# Nanobody design against a subtilisin inhibitor-like protein

The target is a subtilisin inhibitor-like protein from Streptomyces aidingensis.

Target sequence: MRREARNRAAAVAVAALALGGIGAPTAAAATPEPPPASELTLRLEALSGPGFLNRDLPREVVLECEPAGGSHPAAQDACRSLLRVGGQFERLSGQGACPDVWEPVLATAEGTWQGRAVSYSEIFGNLCDAAVGTDHVFAF

Starting nanobody, numbered sequentially along the chain: QVQLVESGGGLVQAGGSLRLSCAASGFTVSKYPMAWYRQAPGKEREWVAAIFTRGGSTKYADSVKGRFTISRDNAKNTVYLQMNSLKPEDTAVYYCYVIIDEIYWGQGTQVTVSA

Predicted structure:
Amino acid sequence: MRREARNRAAAVAVAALALGGIGAPTAAAATPEPPPASELTLRLEALSGPGFLNRDLPREVVLECEPAGGSHPAAQDACRSLLRVGGQFERLSGQGACPDVWEPVLATAEGTWQGRAVSYSEIFGNLCDAAVGTDHVFAF
Amino acid sequence: QVQLVESGGGLVQAGGSLRLSCAASGFTVSKYPMAWYRQAPGKEREWVAAIFTRGGSTKYADSVKGRFTISRDNAKNTVYLQMNSLKPEDTAVYYCYVIIDEIYWGQGTQVTVSA
Repeated sequence: MRREARNRAAAVAVAALALGGIGAPTAAAATPEPPPASELTLRLEALSGPGFLNRDLPREVVLECEPAGGSHPAAQDACRSLLRVGGQFERLSGQGACPDVWEPVLATAEGTWQGRAVSYSEIFGNLCDAAVGTDHVFAF
Repeated sequence: QVQLVESGGGLVQAGGSLRLSCAASGFTVSKYPMAWYRQAPGKEREWVAAIFTRGGSTKYADSVKGRFTISRDNAKNTVYLQMNSLKPEDTAVYYCYVIIDEIYWGQGTQVTVSA
């Protein structure tokens, strides 16, 4: 992010600046970014049951929207999906086939969506179902 | 208090059919995923079928796919397992399952498929 944002040098021809003095440019203090409109903690947990092992869970990410960010690996796409349904997780849907594997997972979202509290939970038959069924919001 | 009561088991010849029922009380069946498991003598309990809250979505173990159908009757607060084309390998005690705050099991119903 910062490496690509250093395009500030684009206008810096030291001799072209109206700075007549010898002074080093004062490093601008980083402007605090405004908080995102939405911030959600998304979590996947394995549910116990006979005959399956839950070694790869839990997983947790923070999803920020407007602007997209946080630790979600596809934050921009996840935000786009949620914006399409007004933050209503139960209305998420996606295309794709998943195996008939019963390794149930609990998907939860807690936090705020555009200033409103969100508390969502749903049980999916496996991780693929959670990812596909939520248009990859729960793909992490 | 959550309770699951299975019924409909019995003795049937291979190729026959049975319908198992799981009558639920203490919760609404349409609000939680529910499943059937079975346990044959000397084996671990294994998953058979599940029904989910989203639009009646279902999943089946490979060994029963195409022969068994899980369904839900919300008015009776009951989940069913329709078992067709039964094989001796389907002989087991069948259990209803729900997860709410914890896992709940029914008492089981015996299904015996004779050759």

All structures and changes in binding described here are computed, not measured.

## 1. What does F52K do in CDR2?

Result: Predicted binding is greatly reduced, and the starting design remains the parent. The binder's F52 packs against target W102 and G125, whereas the mutant has no reliable pose. A charged lysine probably suits this nonpolar contact poorly.

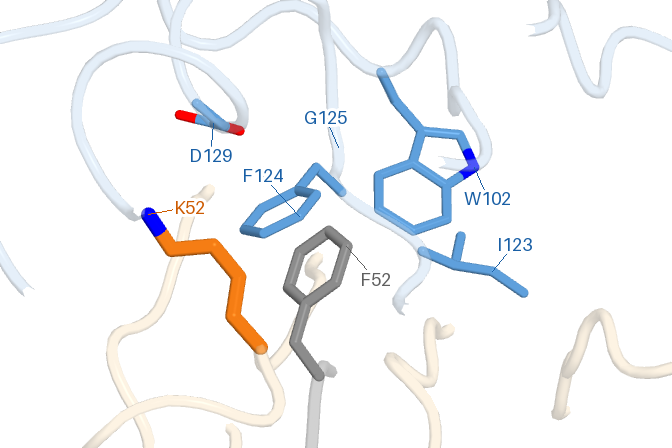
F52K near target W102 and G125, with the old side chain gray, the new one orange and target residues blue. In every panel, a dashed line is a polar contact in that particular model; the text goes by what most predictions agree on, which may be fewer bonds.

## 2. How do R54H in CDR2 and I103L in CDR3 fare together?

Result: The pair is expected to hurt binding and is dropped. The binder's R54 forms a salt bridge with target E122, packs against F124 and hydrogen-bonds to the backbone of L92 and G133. The shorter histidine keeps contact only with E122. Binder L103 merely grazes target S48 and G49, where isoleucine rests on S48. Arginine's lost reach is a plausible cause, but neither change is isolated.

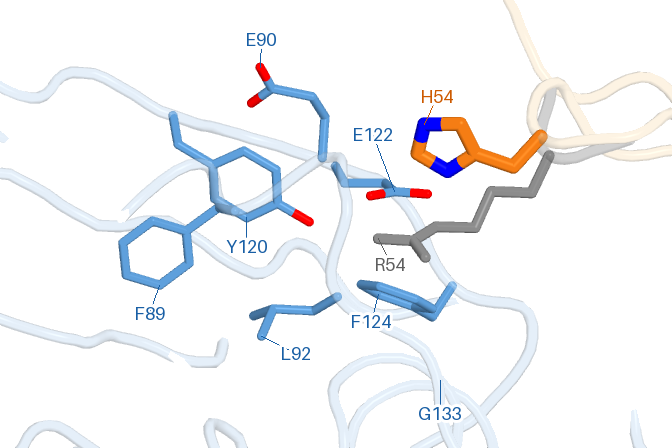
R54H beside target L92, E122, F124 and G133.

## 3. What follows from P33R in CDR1 with I103S in CDR3?

Result: By the model, this mutant is far less likely to bind, so the parent stays. In the parent, binder P33 lies against target I123, and binder I103 against target S48. Both changes replace nonpolar side chains with polar ones, but without a dependable pose their effects cannot be separated.

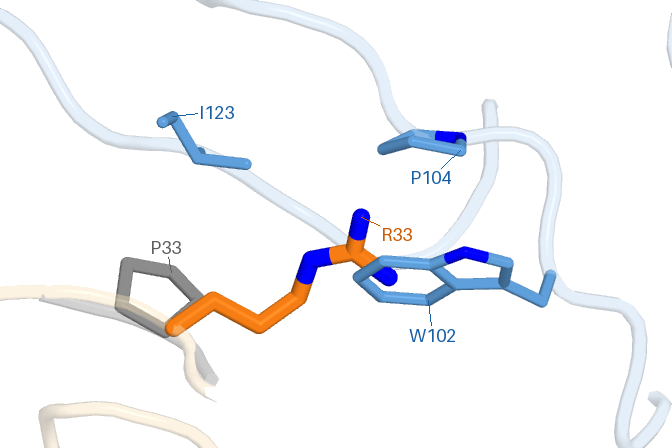
P33R laid onto the parent's pose, near target W102, P104 and I123.

## 4. What happens with G56S in CDR2?

Result: Predicted binding is essentially unchanged, and glycine is retained. Neither residue makes lasting contact with the target, which may explain the tolerance.

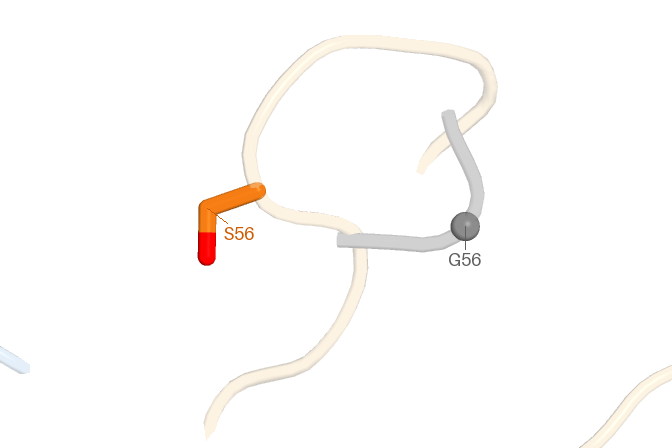
G56S, with the parent laid onto the mutant's pose and no target residue close enough to draw.

## 5. What is the effect of R54E in CDR2 with I99T in CDR3?

Result: The combination is computed to be highly unfavorable and is discarded. No trustworthy pose emerges. Glutamate at binder position 54 would face target E122 with a like charge, while threonine at 99 offers less nonpolar surface to target L47 and I123. Either could contribute.

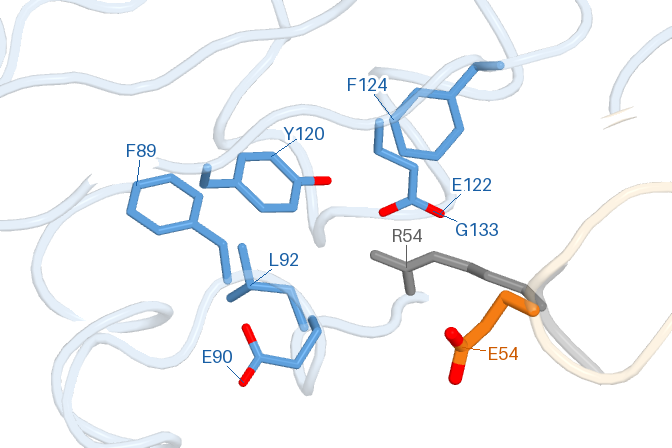
R54E laid onto the parent's pose, near target L92, E122, F124 and G133.

## 6. How does A35L in CDR1 affect binding?

Result: This change is expected to reduce affinity sharply and is not kept. The binder's A35 sits against target W102, and the mutant yields no convincing pose. Leucine probably crowds the space the tryptophan needs.

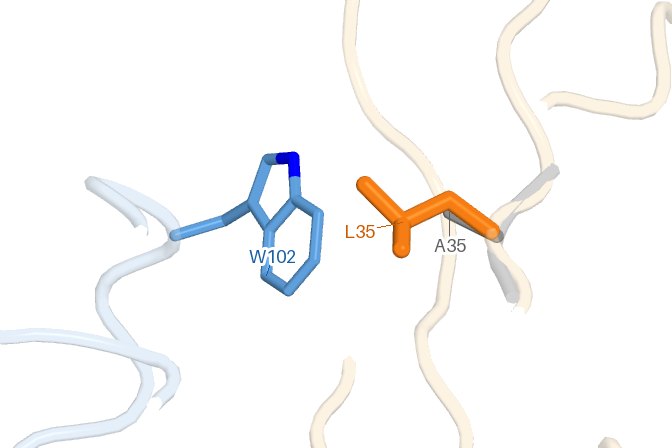
A35L laid onto the parent's pose, next to target W102.

## 7. What do Y32L in CDR1 and F52L in CDR2 do together?

Result: Predicted binding is improved, and this mutant becomes the parent. Binder L32 brushes target I123, where tyrosine has no steady contact. Binder L52 keeps the packing on target W102 but gives up G125. The binder's P33 and Y37 now pack against W102, and its T53 hydrogen-bonds to target E122. A smaller residue at 52 may let the surfaces settle closer, though the credit belongs to the pair.

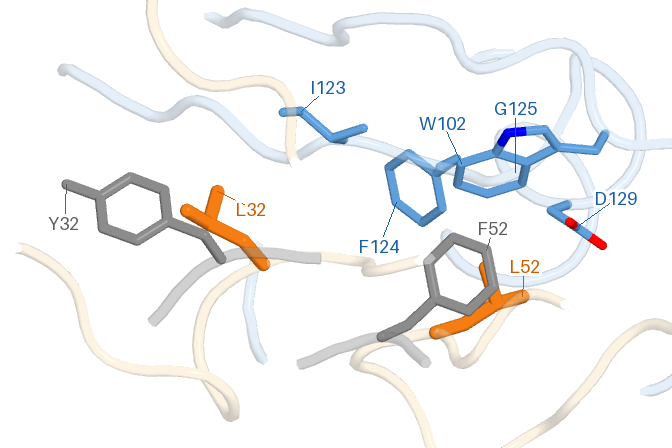
F52L and Y32L near target W102, I123 and G125.

## 8. What does K59L do in CDR2?

Result: The mutant is less likely to bind, by the model, and is set aside. The binder's K59 forms a salt bridge with target D129, hydrogen-bonds to the P99 backbone and packs against D100. Leucine touches target D100 and W102 but can make neither polar bond, suggesting that this acidic patch prefers a positive charge.

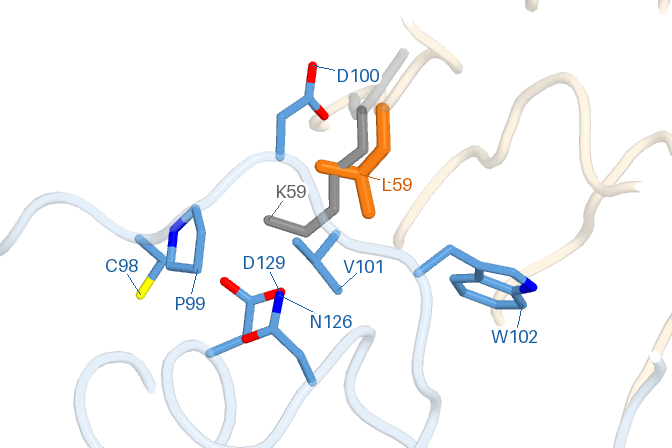
K59L among target P99, D100, W102 and D129.

## 9. What happens with L52Y in CDR2?

Result: Predicted binding falls steeply, so leucine stays. Tyrosine keeps the contact with target W102 and adds G125, while binder K59 gains a salt bridge with target D100. These contacts do not explain the loss. The larger ring and its hydroxyl may fit poorly in a tight, nonpolar spot.

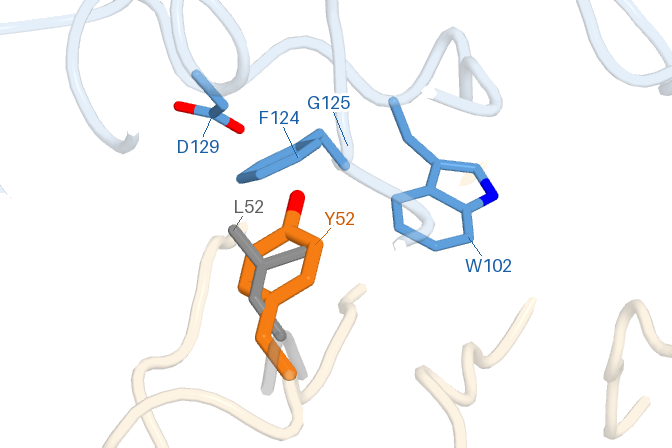
L52Y beside target W102 and G125.

## 10. How does T53D in CDR2 fare?

Result: The change is computed to be unfavorable, and the parent stands. The binder's T53 hydrogen-bonds to target E122. Aspartate instead puts a negative charge near that glutamate, probably trading attraction for repulsion.

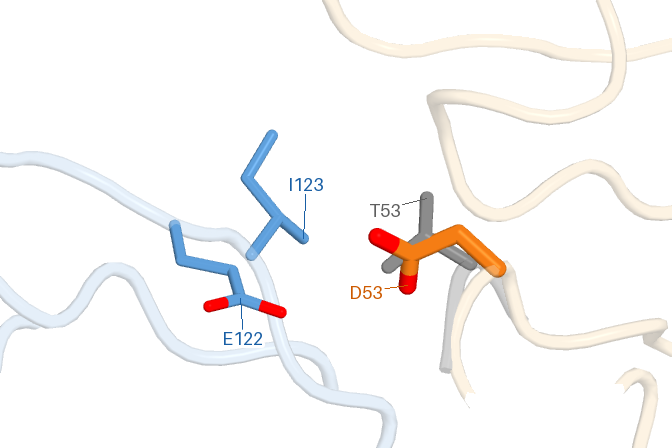
T53D near target E122 and I123.

## 11. What is the effect of K59R in CDR2?

Result: This change is expected to enhance affinity and is carried into a new parent. Arginine keeps lysine's contacts with target P99, D100 and D129, and binder Y60 gains a backbone hydrogen bond to D100. Arginine's broader charged group may seat this stretch of the binder better against the acidic patch.

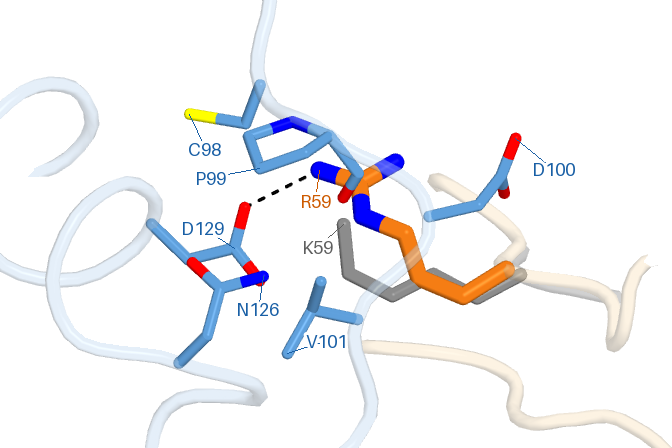
K59R beside target P99, D100 and D129.

## 12. What follows from R54K in CDR2?

Result: Predicted binding is reduced, and arginine is retained. Lysine preserves the salt bridge with target E122 and the packing on F124 and G133. However, the parent's arginine hydrogen-bonds to the backbone of target F89, L92 and G133, and lysine reaches only L92. Binder L52 also loses its contact with target W102. Charge alone appears insufficient here.

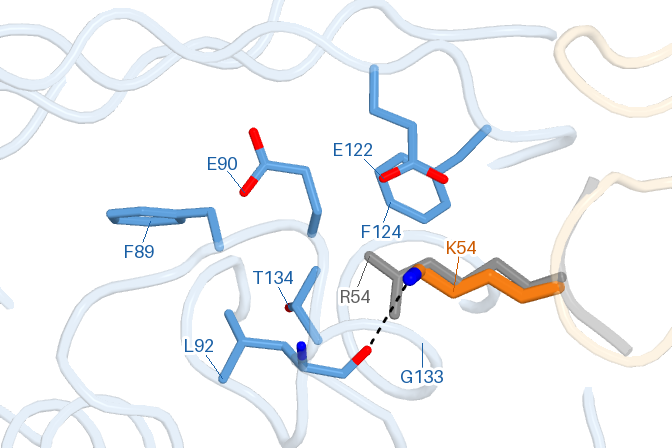
R54K among target F89, L92, E122, F124 and G133.

## 13. What does I103G do in CDR3?

Result: The change is expected to help binding, making this mutant the parent. The binder's I103 only skims target S48 and G49, and glycine makes no steady contact. Elsewhere, binder Y97 gains packing on target P50, and binder I99 on target I123. Removing a little-used side chain may let CDR3 settle against the target.

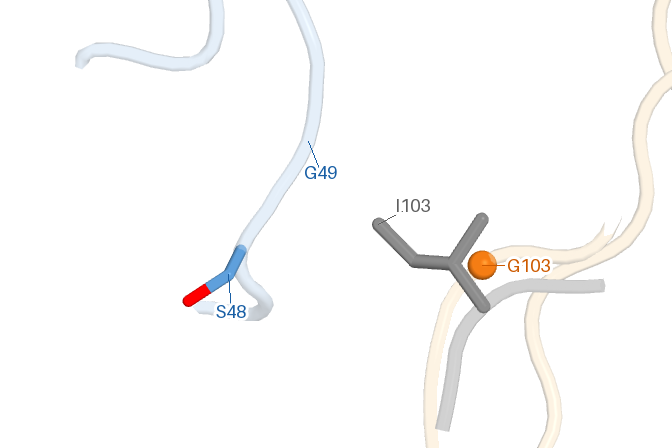
I103G near target S48 and G49.

## 14. How does I99T in CDR3 fare alone?

Result: Predicted binding stays about level, and the change is not adopted. The binder's I99 packs against target L47 and I123, whereas threonine touches target P104. Binder Y97 also picks up the target's F52, so new contacts may offset the old. This tolerance points to R54E as the main problem in mutant 5, although the parents differ.

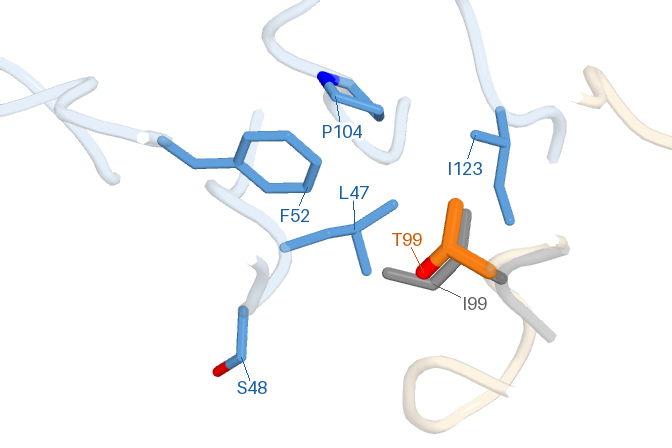
I99T near target L47, F52, P104 and I123.

## 15. What happens with A50I in CDR2?

Result: Isoleucine is expected to reduce affinity, so alanine stays. Both residues pack against target W102, and binder I99 gains a contact with it too. The contacts alone do not explain the decline, though the branched side chain may crowd the tryptophan.

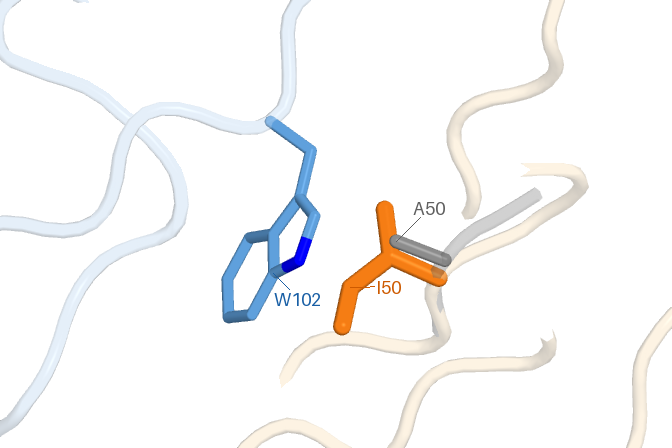
A50I next to target W102.

## The final design

The best design is mutant 13, which carries Y32L, F52L, K59R and I103G. Its predicted binding is greatly improved over the start, and its interface is modelled with confidence.

Final sequence: QVQLVESGGGLVQAGGSLRLSCAASGFTVSKLPMAWYRQAPGKEREWVAAILTRGGSTRYADSVKGRFTISRDNAKNTVYLQMNSLKPEDTAVYYCYVIIDEGYWGQGTQVTVSA

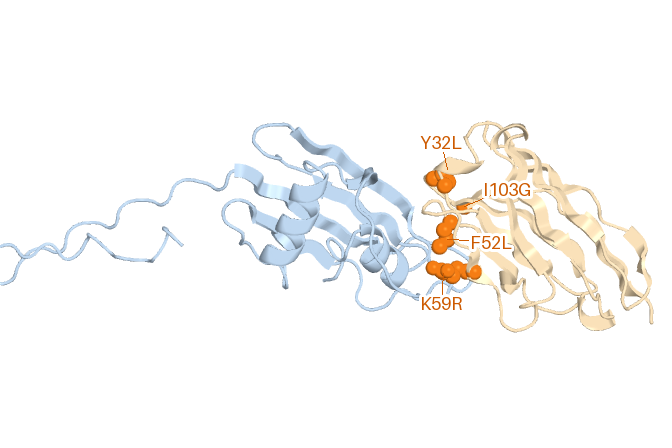
The final complex, with the target pale blue, the binder pale orange and side chains that differ from the start as orange spheres.

## What this target wants from a binder

The predictions favor a snug, largely nonpolar pocket for target W102, built from binder P33, A35, Y37, W47, A50, L52 and Y97. Positions 35 and 50 do better with alanine than with the bulkier residues tried. At 52 the model prefers leucine, adopted together with L32, and strongly disfavors lysine and tyrosine.

Beside that pocket, the predictions favor two arginines. Binder R54 pairs with target E122 and bonds to the backbone of F89, L92 and G133, a network lysine only partly reproduces. Binder R59 engages target P99, D100 and D129, where lysine does less well and leucine worse still, while binder Y60 and K65 also hold D100. Target E122 takes a hydrogen bond from binder T53, so acidic side chains are best avoided nearby.

Binder Y37, Y97 and W105 cover target P50 with aromatic rings, and position 99 accepts isoleucine or threonine. At 103, glycine is favored over isoleucine, a reminder that removing a side chain can improve predicted binding.